Designing a minibinder against Pseudomonas glutamate racemase

Target, glutamate racemase from Pseudomonas (possibly a single domain): MNASKSPLATTPKFWLGDETTFDGAQLFNSNRPIVVFDSGVGGLTVARQLERLIPNANILYVADNGWFPYGNKAGPAVAHRVQQLFDRLCERISPSAIVVACNTASMAIMEHGLDQLRHNCFLVTPPIGDAVDTSANKNIVLLATPGTVKSRYIIQKIAKARMHARIWPIATQALVTLSEARLAGEEASFISFAELIDNYLTEEQRLSVDTVVLGCTHFPHLIDDLRKIFPNTDNWIDPAKKVAMQVVSLTKKEDNPINMPLKIVLFTSKQDVAKYHQVFTKNGFGAIQPIDRRDFYEIA

Starting binder: SDDDSDIKELEERLEKLEDNGDANDPDDAFDILAALLQLDDDDDDGDELEDKIFEMIEKAFEKLEEKNQ

Co-folded model of the target and the binder:
């Protein structure tokens, strides 16, 4: 990370269209947004919980689609990338909170980047303890990306949980890719993931699962398909509410009445922005576009 | 203390698991790690064993990822 990229000479570069750049300071000068960070659309589950709990908050969603997907990337590289993005963002915007709404990125930061973290961040962890507490038959699946499952933090949490429950971790990047494709309106097959389950669980084990931890913020988008695989599961655990409640304690001290909260999404790459635009607009977010191309605020 | 004897037993279980050398179901490694964590001791021997178990678990998931390609 290099602070020698002087604020006097540079504007943070978030690609939002043509070669123009975003200057967030003018848009949020009197407001301190809550930043929700994800590599793709998975953080929308966190943003929705924040809107419910803090309805007057300004939300800036940062989608690092230029590095999507994170789940197959090395943890140190992910932690470094996220640190660089937050440094660039915070040169222009003063967030009231930053939520790392990606489980893979949160684990990478915890394991490899915590000493280098310059900004107060809320991390999203799979709530394995809650699953043990709420599962009736103690047969639990953790669905997560490979990067999350292989983190030492999660391995230790799984081992501790196994003192009280049967917990089966299933590592998959394919579900993240499938979730992104379906939200973009692309045809994508769930069948290949169903075949992968046979490497992790017997049929008897699979039918016995009453609790699934959705260890990636993308996975709730697939819950109808997942119910076909885990037909006896009635306890689906999503960490988005927990992290949103943690943020509430911070923002209530600084809460100001505002007339109209802003919801804005920023992307880090030109690629595929059009396919995400409908998803973010449906969720109340305006995309910031280069001024010379089109108006970028439709939501105030 | 009796913790040194317990750690040696867990080391033997891990060595036996390594010697079997097949596609490494991570369940046994998780069970060894759970037993190690119940030993309330931050002894250097326990730290070394813990690192070996983490590496075995990581390798098991890497093999599963390769099979699932």
């Amino acid at each position: 990370m290099n602070a020698s990229k002087s604020p006097l000479a540079t504007t943070p570069k978030f690609w939002l269209g043509d070669e123009t750049t975003f200057d967030g300071a003018q848009l949020f000068n009197s407001n301190r947004p809550i930043v929700v960070f994800d590599s793709g659309v998975g953080g929308l589950t966190v943003a929705r919980q924040l809107e419910r709990l803090i309805p007057n908050a300004n939300i800036l969603y940062v989608a690092d689609n230029g590095w999507f997907p994170y789940g197959n990337k090395a943890g140190p590289a992910v932690a470094h990338r996220v640190q660089q993005l937050f440094d660039r963002l915070c040169e222009r915007i003063s967030p009231s909170a930053i939520v790392v709404a990606c489980n893979t990125a949160s684990m990478a930061i915890m394991e490899h980047g915590l000493d280098q973290l310059r900004h107060n961040c809320f991390l999203v962890t799979p709530p394995i303890g809650d699953a043990v507490d709420t599962s009736a038959n103690k047969n639990i699946v953790l669905l997560a990306t490979p990067g999350t499952v292989k983190s030492r933090y999660i391995i230790q949490k799984i081992a501790k949980a196994r003192m009280h429950a049967r917990i089966w971790p299933i590592a998959t990047q394919a579900l993240v890719t499938l979730s992104e494709a379906r939200l973009a309106g692309e045809e994508a097959s769930f069948i290949s993931f169903a075949e992968l389950i046979d490497n992790y669980l017997t049929e008897e084990q699979r039918l016995s699962v009453d609790t699934v931890v959705l260890g990636c913020t993308h996975f709730p988008h697939l819950i109808d398909d997942l119910r076909k695989i885990f037909p006896n599961t009635d306890n689906w655990i999503d960490p988005a509410k927990k992290v949103a409640m943690q943020v509430v304690s911070l923002t209530k001290k600084e809460d100001n009445p505002i007339n109209m909260p802003l919801k804005i999404v920023l992307f880090t790459s030109k690629q595929d922005v059009a396919k995400y635009h409908q998803v973010f607009t449906k969720n109340g977010f305006g995309a910031i576009q280069p001024i010379d191309r089109r108006d970028f605020y439709e939501i105030a | 203390s009796d913790d040194d004897s317990d750690i040696k037993e867990l080391e033997e279980r891990l060595e036996k698991l390594e010697d079997n050398g097949d596609a490494n179901d991570p369940d046994d490694a998780f069970d060894i790690l759970a037993a190690l964590l119940q030993l309330d001791d931050d002894d250097d021997d326990g730290d070394e064993l813990e690192d070996k178990i983490f590496e075995m678990i990581e390798k098991a998931f890497e093999k599963l990822e390769e099979k699932n390609q």

All structures here are computed, so every effect on binding is a prediction and none is a measurement.

1. Do the binder replacements E65N and K67M sacrifice predicted binding strength? Result: Yes, by a large margin. In the parent sequence, E65 in helix 3 rests against target P146 and forms a salt bridge with target K150, while binder K67 only grazes target N199. Asparagine is shorter than glutamate and has no charge to pair with lysine, so losing that bridge is a plausible cost. However, the variant cannot be placed on the target with confidence, and neither replacement can be singled out. The parent stays.

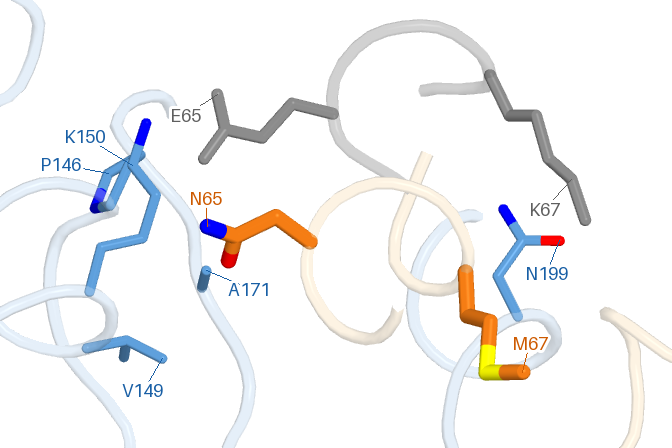
E65N and K67M laid onto the parent's pose near target P146, K150 and N199, with old side chains gray, new ones orange and target residues blue. Each close-up shows one of several predicted models, with close polar atoms joined by dashes; only those that persist from model to model count as bonds in the text.

2. Could you say whether L33F with F54W improves the binder's predicted affinity? Result: No, it drops sharply. Binder L33, in helix 2, lies against target A159, whereas F33 only brushes A159 and I155. In helix 3, W54 keeps the contacts of F54 with target R152 and I155 and adds Q156. Two enlarged side chains near the same target helix may crowd each other, but the contacts do not clearly explain so large a loss. Neither replacement is kept.

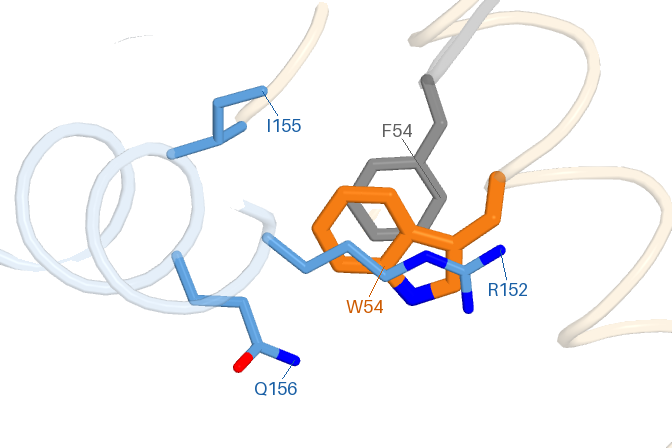
F54W beside target R152, I155 and Q156, with the old binder laid onto the new pose.

3. What would you expect if D31F and L33F were applied to the binder? Result: Expect much weaker binding, with no reliable pose in the model. Binder D31 in helix 2 forms a salt bridge with target R162, which phenylalanine cannot do, and L33 normally meets target A159. Trading a charge pair for an oily ring could be costly, although this variant cannot separate that effect from L33F. The parent is unchanged.

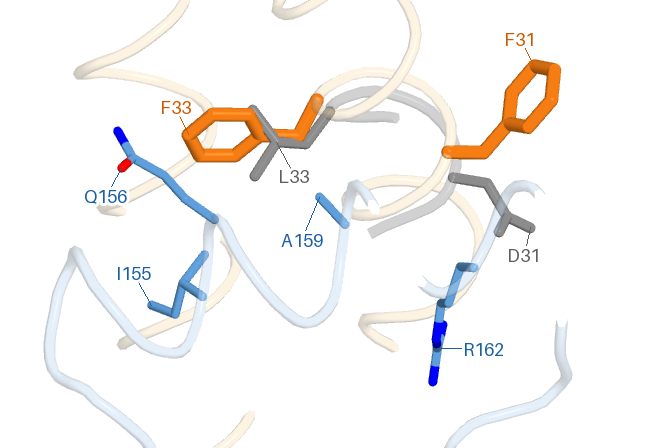
L33F and D31F with target I155, Q156, A159 and R162.

4. Does pairing F61Q with N68V cost the binder any predicted strength? Result: Yes, a great deal. Binder F61 in helix 3 sits among target V149, K150, P169 and Y200, while Q61 retains only V149. Further along the helix, V68 still touches target L196 but cannot make the hydrogen bond from N68 to target N199. Target K150 switches its salt bridge from binder E65 to E62, and the backbone of binder L64 bonds to N199. These new links apparently fail to make up for the lost ring, the lost amide or both. The variant is set aside.

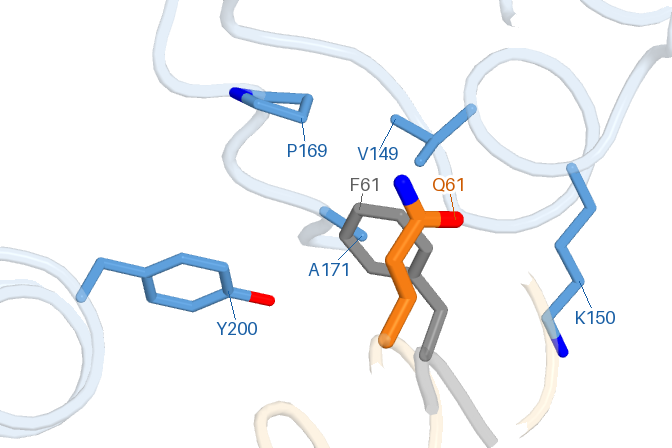
F61Q among target V149, K150, P169, A171 and Y200.

5. Does L33F on its own improve the binder's predicted affinity? Result: No, affinity is about steady. The ring keeps leucine's contact with target A159 and extends to I155 and Q156. Binder L37 takes over from A34 against A159, binder D31 gains a salt bridge with target R166, and binder D27 gains a backbone hydrogen bond to target R162. The added contacts bring no net benefit, so L33 stays. Since F33 is tolerated alone, the losses in variants 2 and 3 probably stem from F54W and D31F, by themselves or in combination with it.

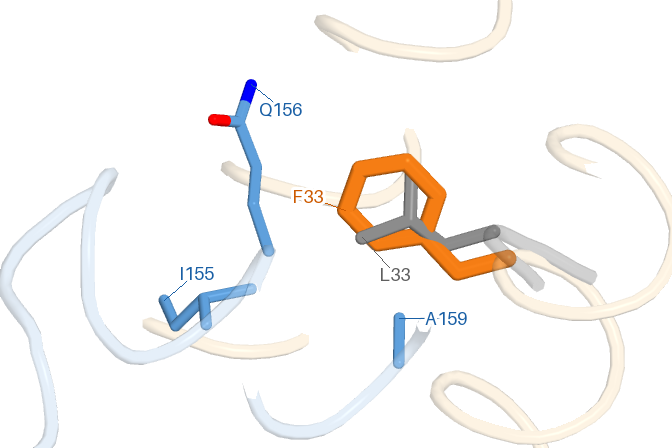
L33F against target I155, Q156 and A159.

6. What would you expect from A34G in the binder? Result: Expect stronger binding, probably. The methyl group of A34 in helix 2 presses on target A159, whereas G34 makes only faint contact with A159 and M163. Glycine usually destabilizes a helix, and the contacts alone do not explain the gain. One possibility is that removing the methyl lets the binder and target helices settle together more comfortably. A34G enters the parent sequence.

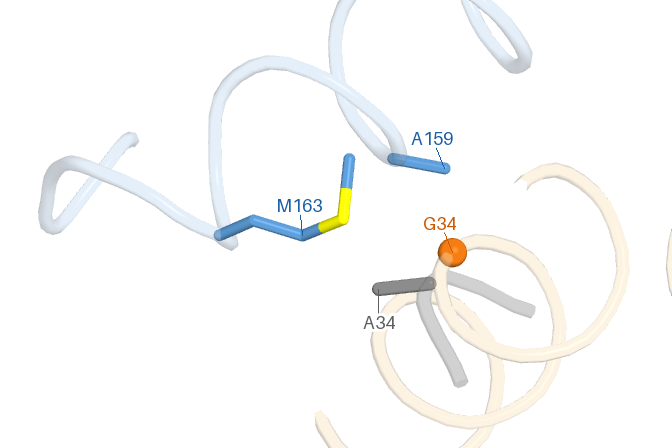
A34G facing target A159 and M163.

7. Do D27L and F30L sacrifice the binder's predicted strength? Result: No, strength improves. Both lie in helix 2. L27 gives up the salt bridge from D27 to target R162, but still lies along that arginine and now reaches target W168. L30 keeps target I158, A159 and R162 while losing the contacts of F30 with I155 and P169, and binder F61 loses target Y200. Leucine may suit the nonpolar surfaces of the tryptophan and the arginine stem, or the smaller residue at 30 may fit better. Credit belongs to the pair, and both join G34 in the parent sequence.

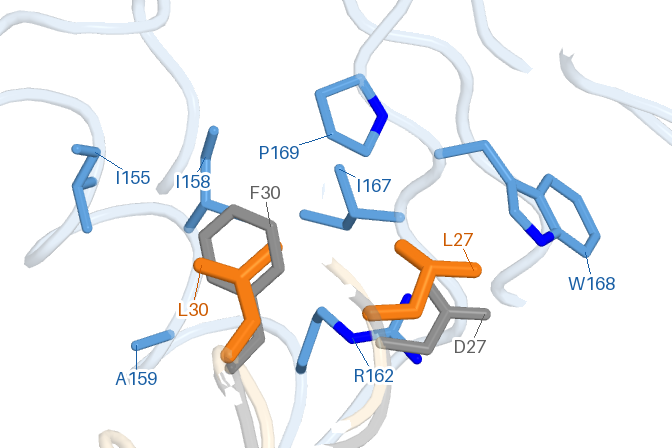
F30L and D27L near target I155, I158, A159, R162, W168 and P169.

8. Can you tell whether F61H with E65L raises the binder's predicted affinity? Result: No, it falls steeply, and the model finds no dependable pose. In the parent, binder F61 covers target V149, K150 and P169, and binder E65 touches P146 and pairs with K150. Histidine is a smaller, more polar ring, and leucine cannot form a salt bridge. Either could matter; as in variant 1, a large loss accompanies removal of E65 without isolating it. Both replacements are dropped.

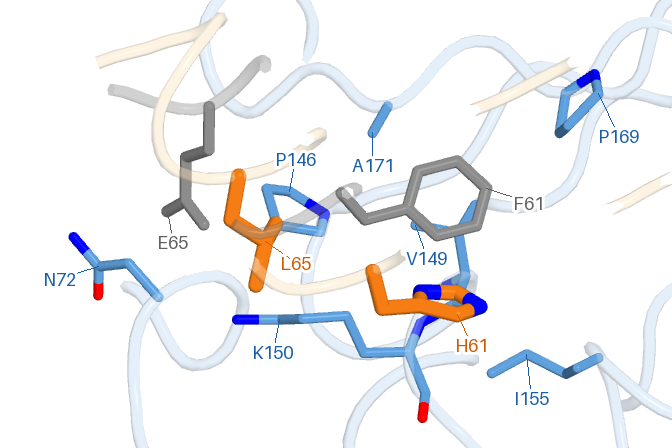
F61H and E65L laid onto the parent's pose near target P146, V149, K150 and P169.

9. What would you expect if the binder carried F54W and N68F? Result: Expect weaker binding, likely. W54 again adds target Q156 to R152 and I155. F68 loses the hydrogen bond to target N199 but spreads across target I170, T172, F193, L196, I197 and Y200. Elsewhere, binder D51 loses its salt bridge with target R152, binder F61 trades target P169 for I155, and binder L64 and K67 gain target P169 and Y200, respectively. The larger rings appear to shift helix 3, and the extra packing may not repay what is disturbed. The parent stands.

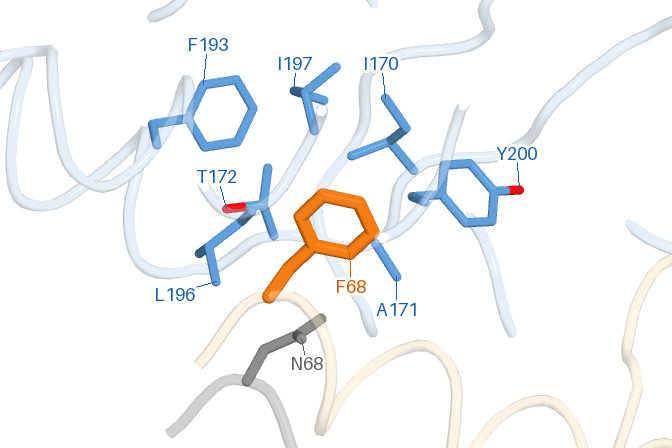
N68F with target I170, T172, F193, L196, I197 and Y200.

10. Does F61W sacrifice the binder's predicted strength? Result: Yes, strength is lost. Tryptophan holds on to target V149 and P169 and reaches A171, but loses phenylalanine's contact with K150. This single replacement suggests that the site depends on shape, and that a bigger aromatic ring fits it less well. F61 remains.

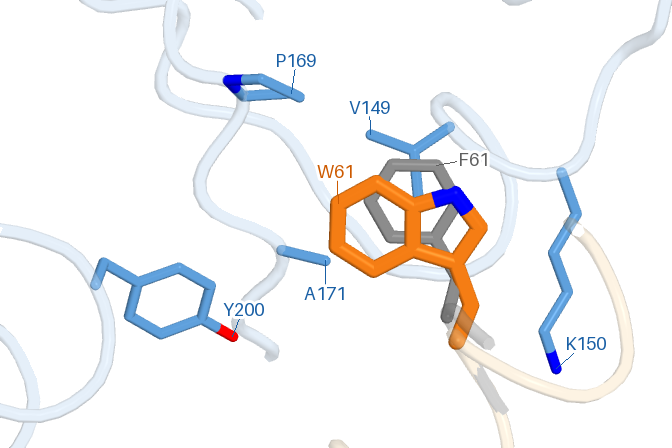
F61W among target V149, K150, P169, A171 and Y200.

11. Could you say whether D31Q improves the binder's predicted affinity? Result: No, affinity drops. Glutamine still reaches target R162, but a hydrogen bond replaces aspartate's salt bridge. A neutral amide probably attracts the positive arginine less than a carboxylate does. The parent keeps D31.

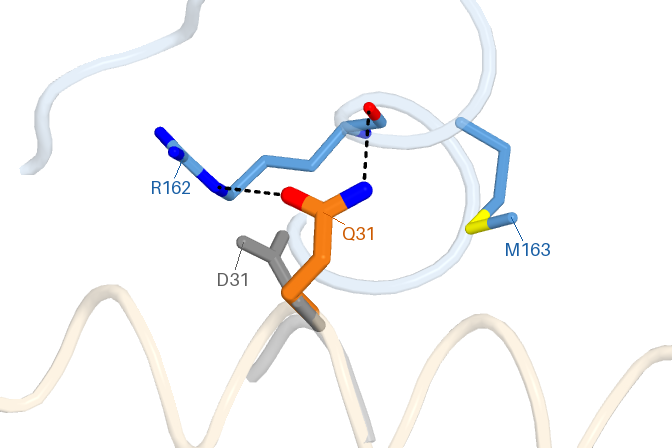
D31Q beside target R162 and M163.

12. What would you expect from D31T in the binder? Result: Expect weaker binding, most likely. Threonine also turns the salt bridge with target R162 into a hydrogen bond. A long neutral side chain and a short one both fall behind aspartate, which points to charge as the useful feature and fits the outcome with D31F. D31 is retained.

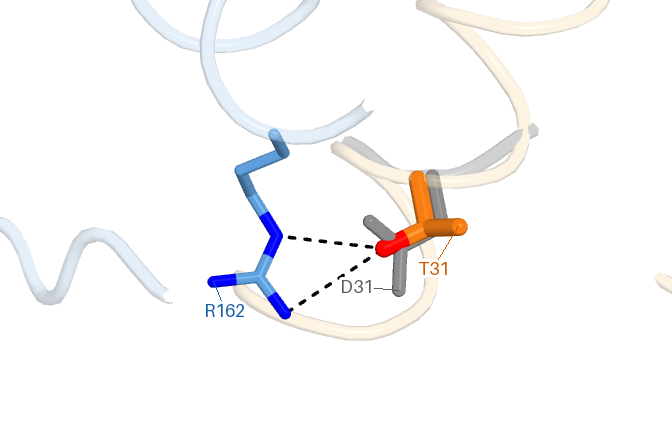
D31T beside target R162.

13. Do D51P and L64G cost the binder predicted strength? Result: Yes, they do. P51 has no stable contact with the target, where D51 pairs with R152. G64 scarcely meets target Y200, against which L64 packs, and binder F61 loses target K150. Proline and glycine can also weaken helix 3 itself, so lost contacts and a less stable helix may both contribute. Their shares cannot be separated, and neither replacement is adopted.

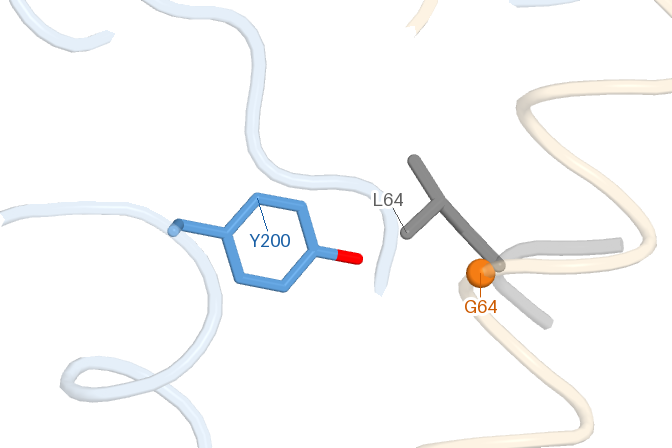
L64G facing target Y200.

14. Can you tell whether F61I improves the binder's predicted affinity? Result: No, affinity declines. Isoleucine keeps target V149 and K150 but loses P169. Being hydrophobic is apparently not enough: phenylalanine spans this patch, while isoleucine, tryptophan and glutamine each miss part of it. F61 stays in the parent.

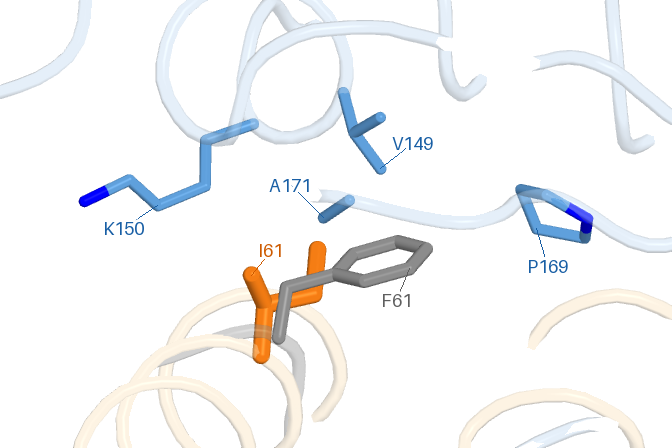
F61I among target V149, K150, P169 and A171.

The best design overall comes from variant 7 and carries D27L, F30L and A34G. It is predicted to bind better than the starting binder, and its interface is modeled with confidence.

Final binder: SDDDSDIKELEERLEKLEDNGDANDPLDALDILGALLQLDDDDDDGDELEDKIFEMIEKAFEKLEEKNQ

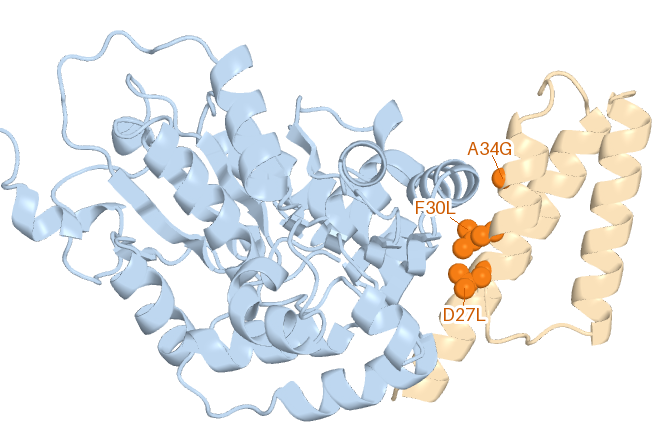
The whole final complex, with the target pale blue, the binder pale orange and the side chains that differ from the start shown as orange spheres.

On binder helix 2, the predictions favor modest nonpolar side chains and a well-placed negative charge. Leucines at 27 and 30, supported only as a pair, cover target I158, A159, R162 and W168. Glycine beats alanine at 34, opposite target A159, and leucine is sufficient at 33. Aspartate at 31 pairs with target R162 and outperforms the neutral alternatives tried.

On helix 3, the predictions favor phenylalanine at 61 against target V149, K150 and P169. Evidence from paired replacements, which is less direct, supports keeping binder D51 and E65 for target R152 and K150, binder F54 on target R152 and I155, binder L64 on target Y200, and binder N68 at target L196 and N199. Binder L37, Q38, I57, E58 and E62 also meet the target in the final model but are never varied.

The predictions argue against neutralizing binder position 31, resizing the ring at 61, or combining proline and glycine at 51 and 64. They also give no support to adding bulk simply to gain contacts: larger rings at 33, 54 and 68 can touch more of the target, yet no variant carrying them improves predicted binding.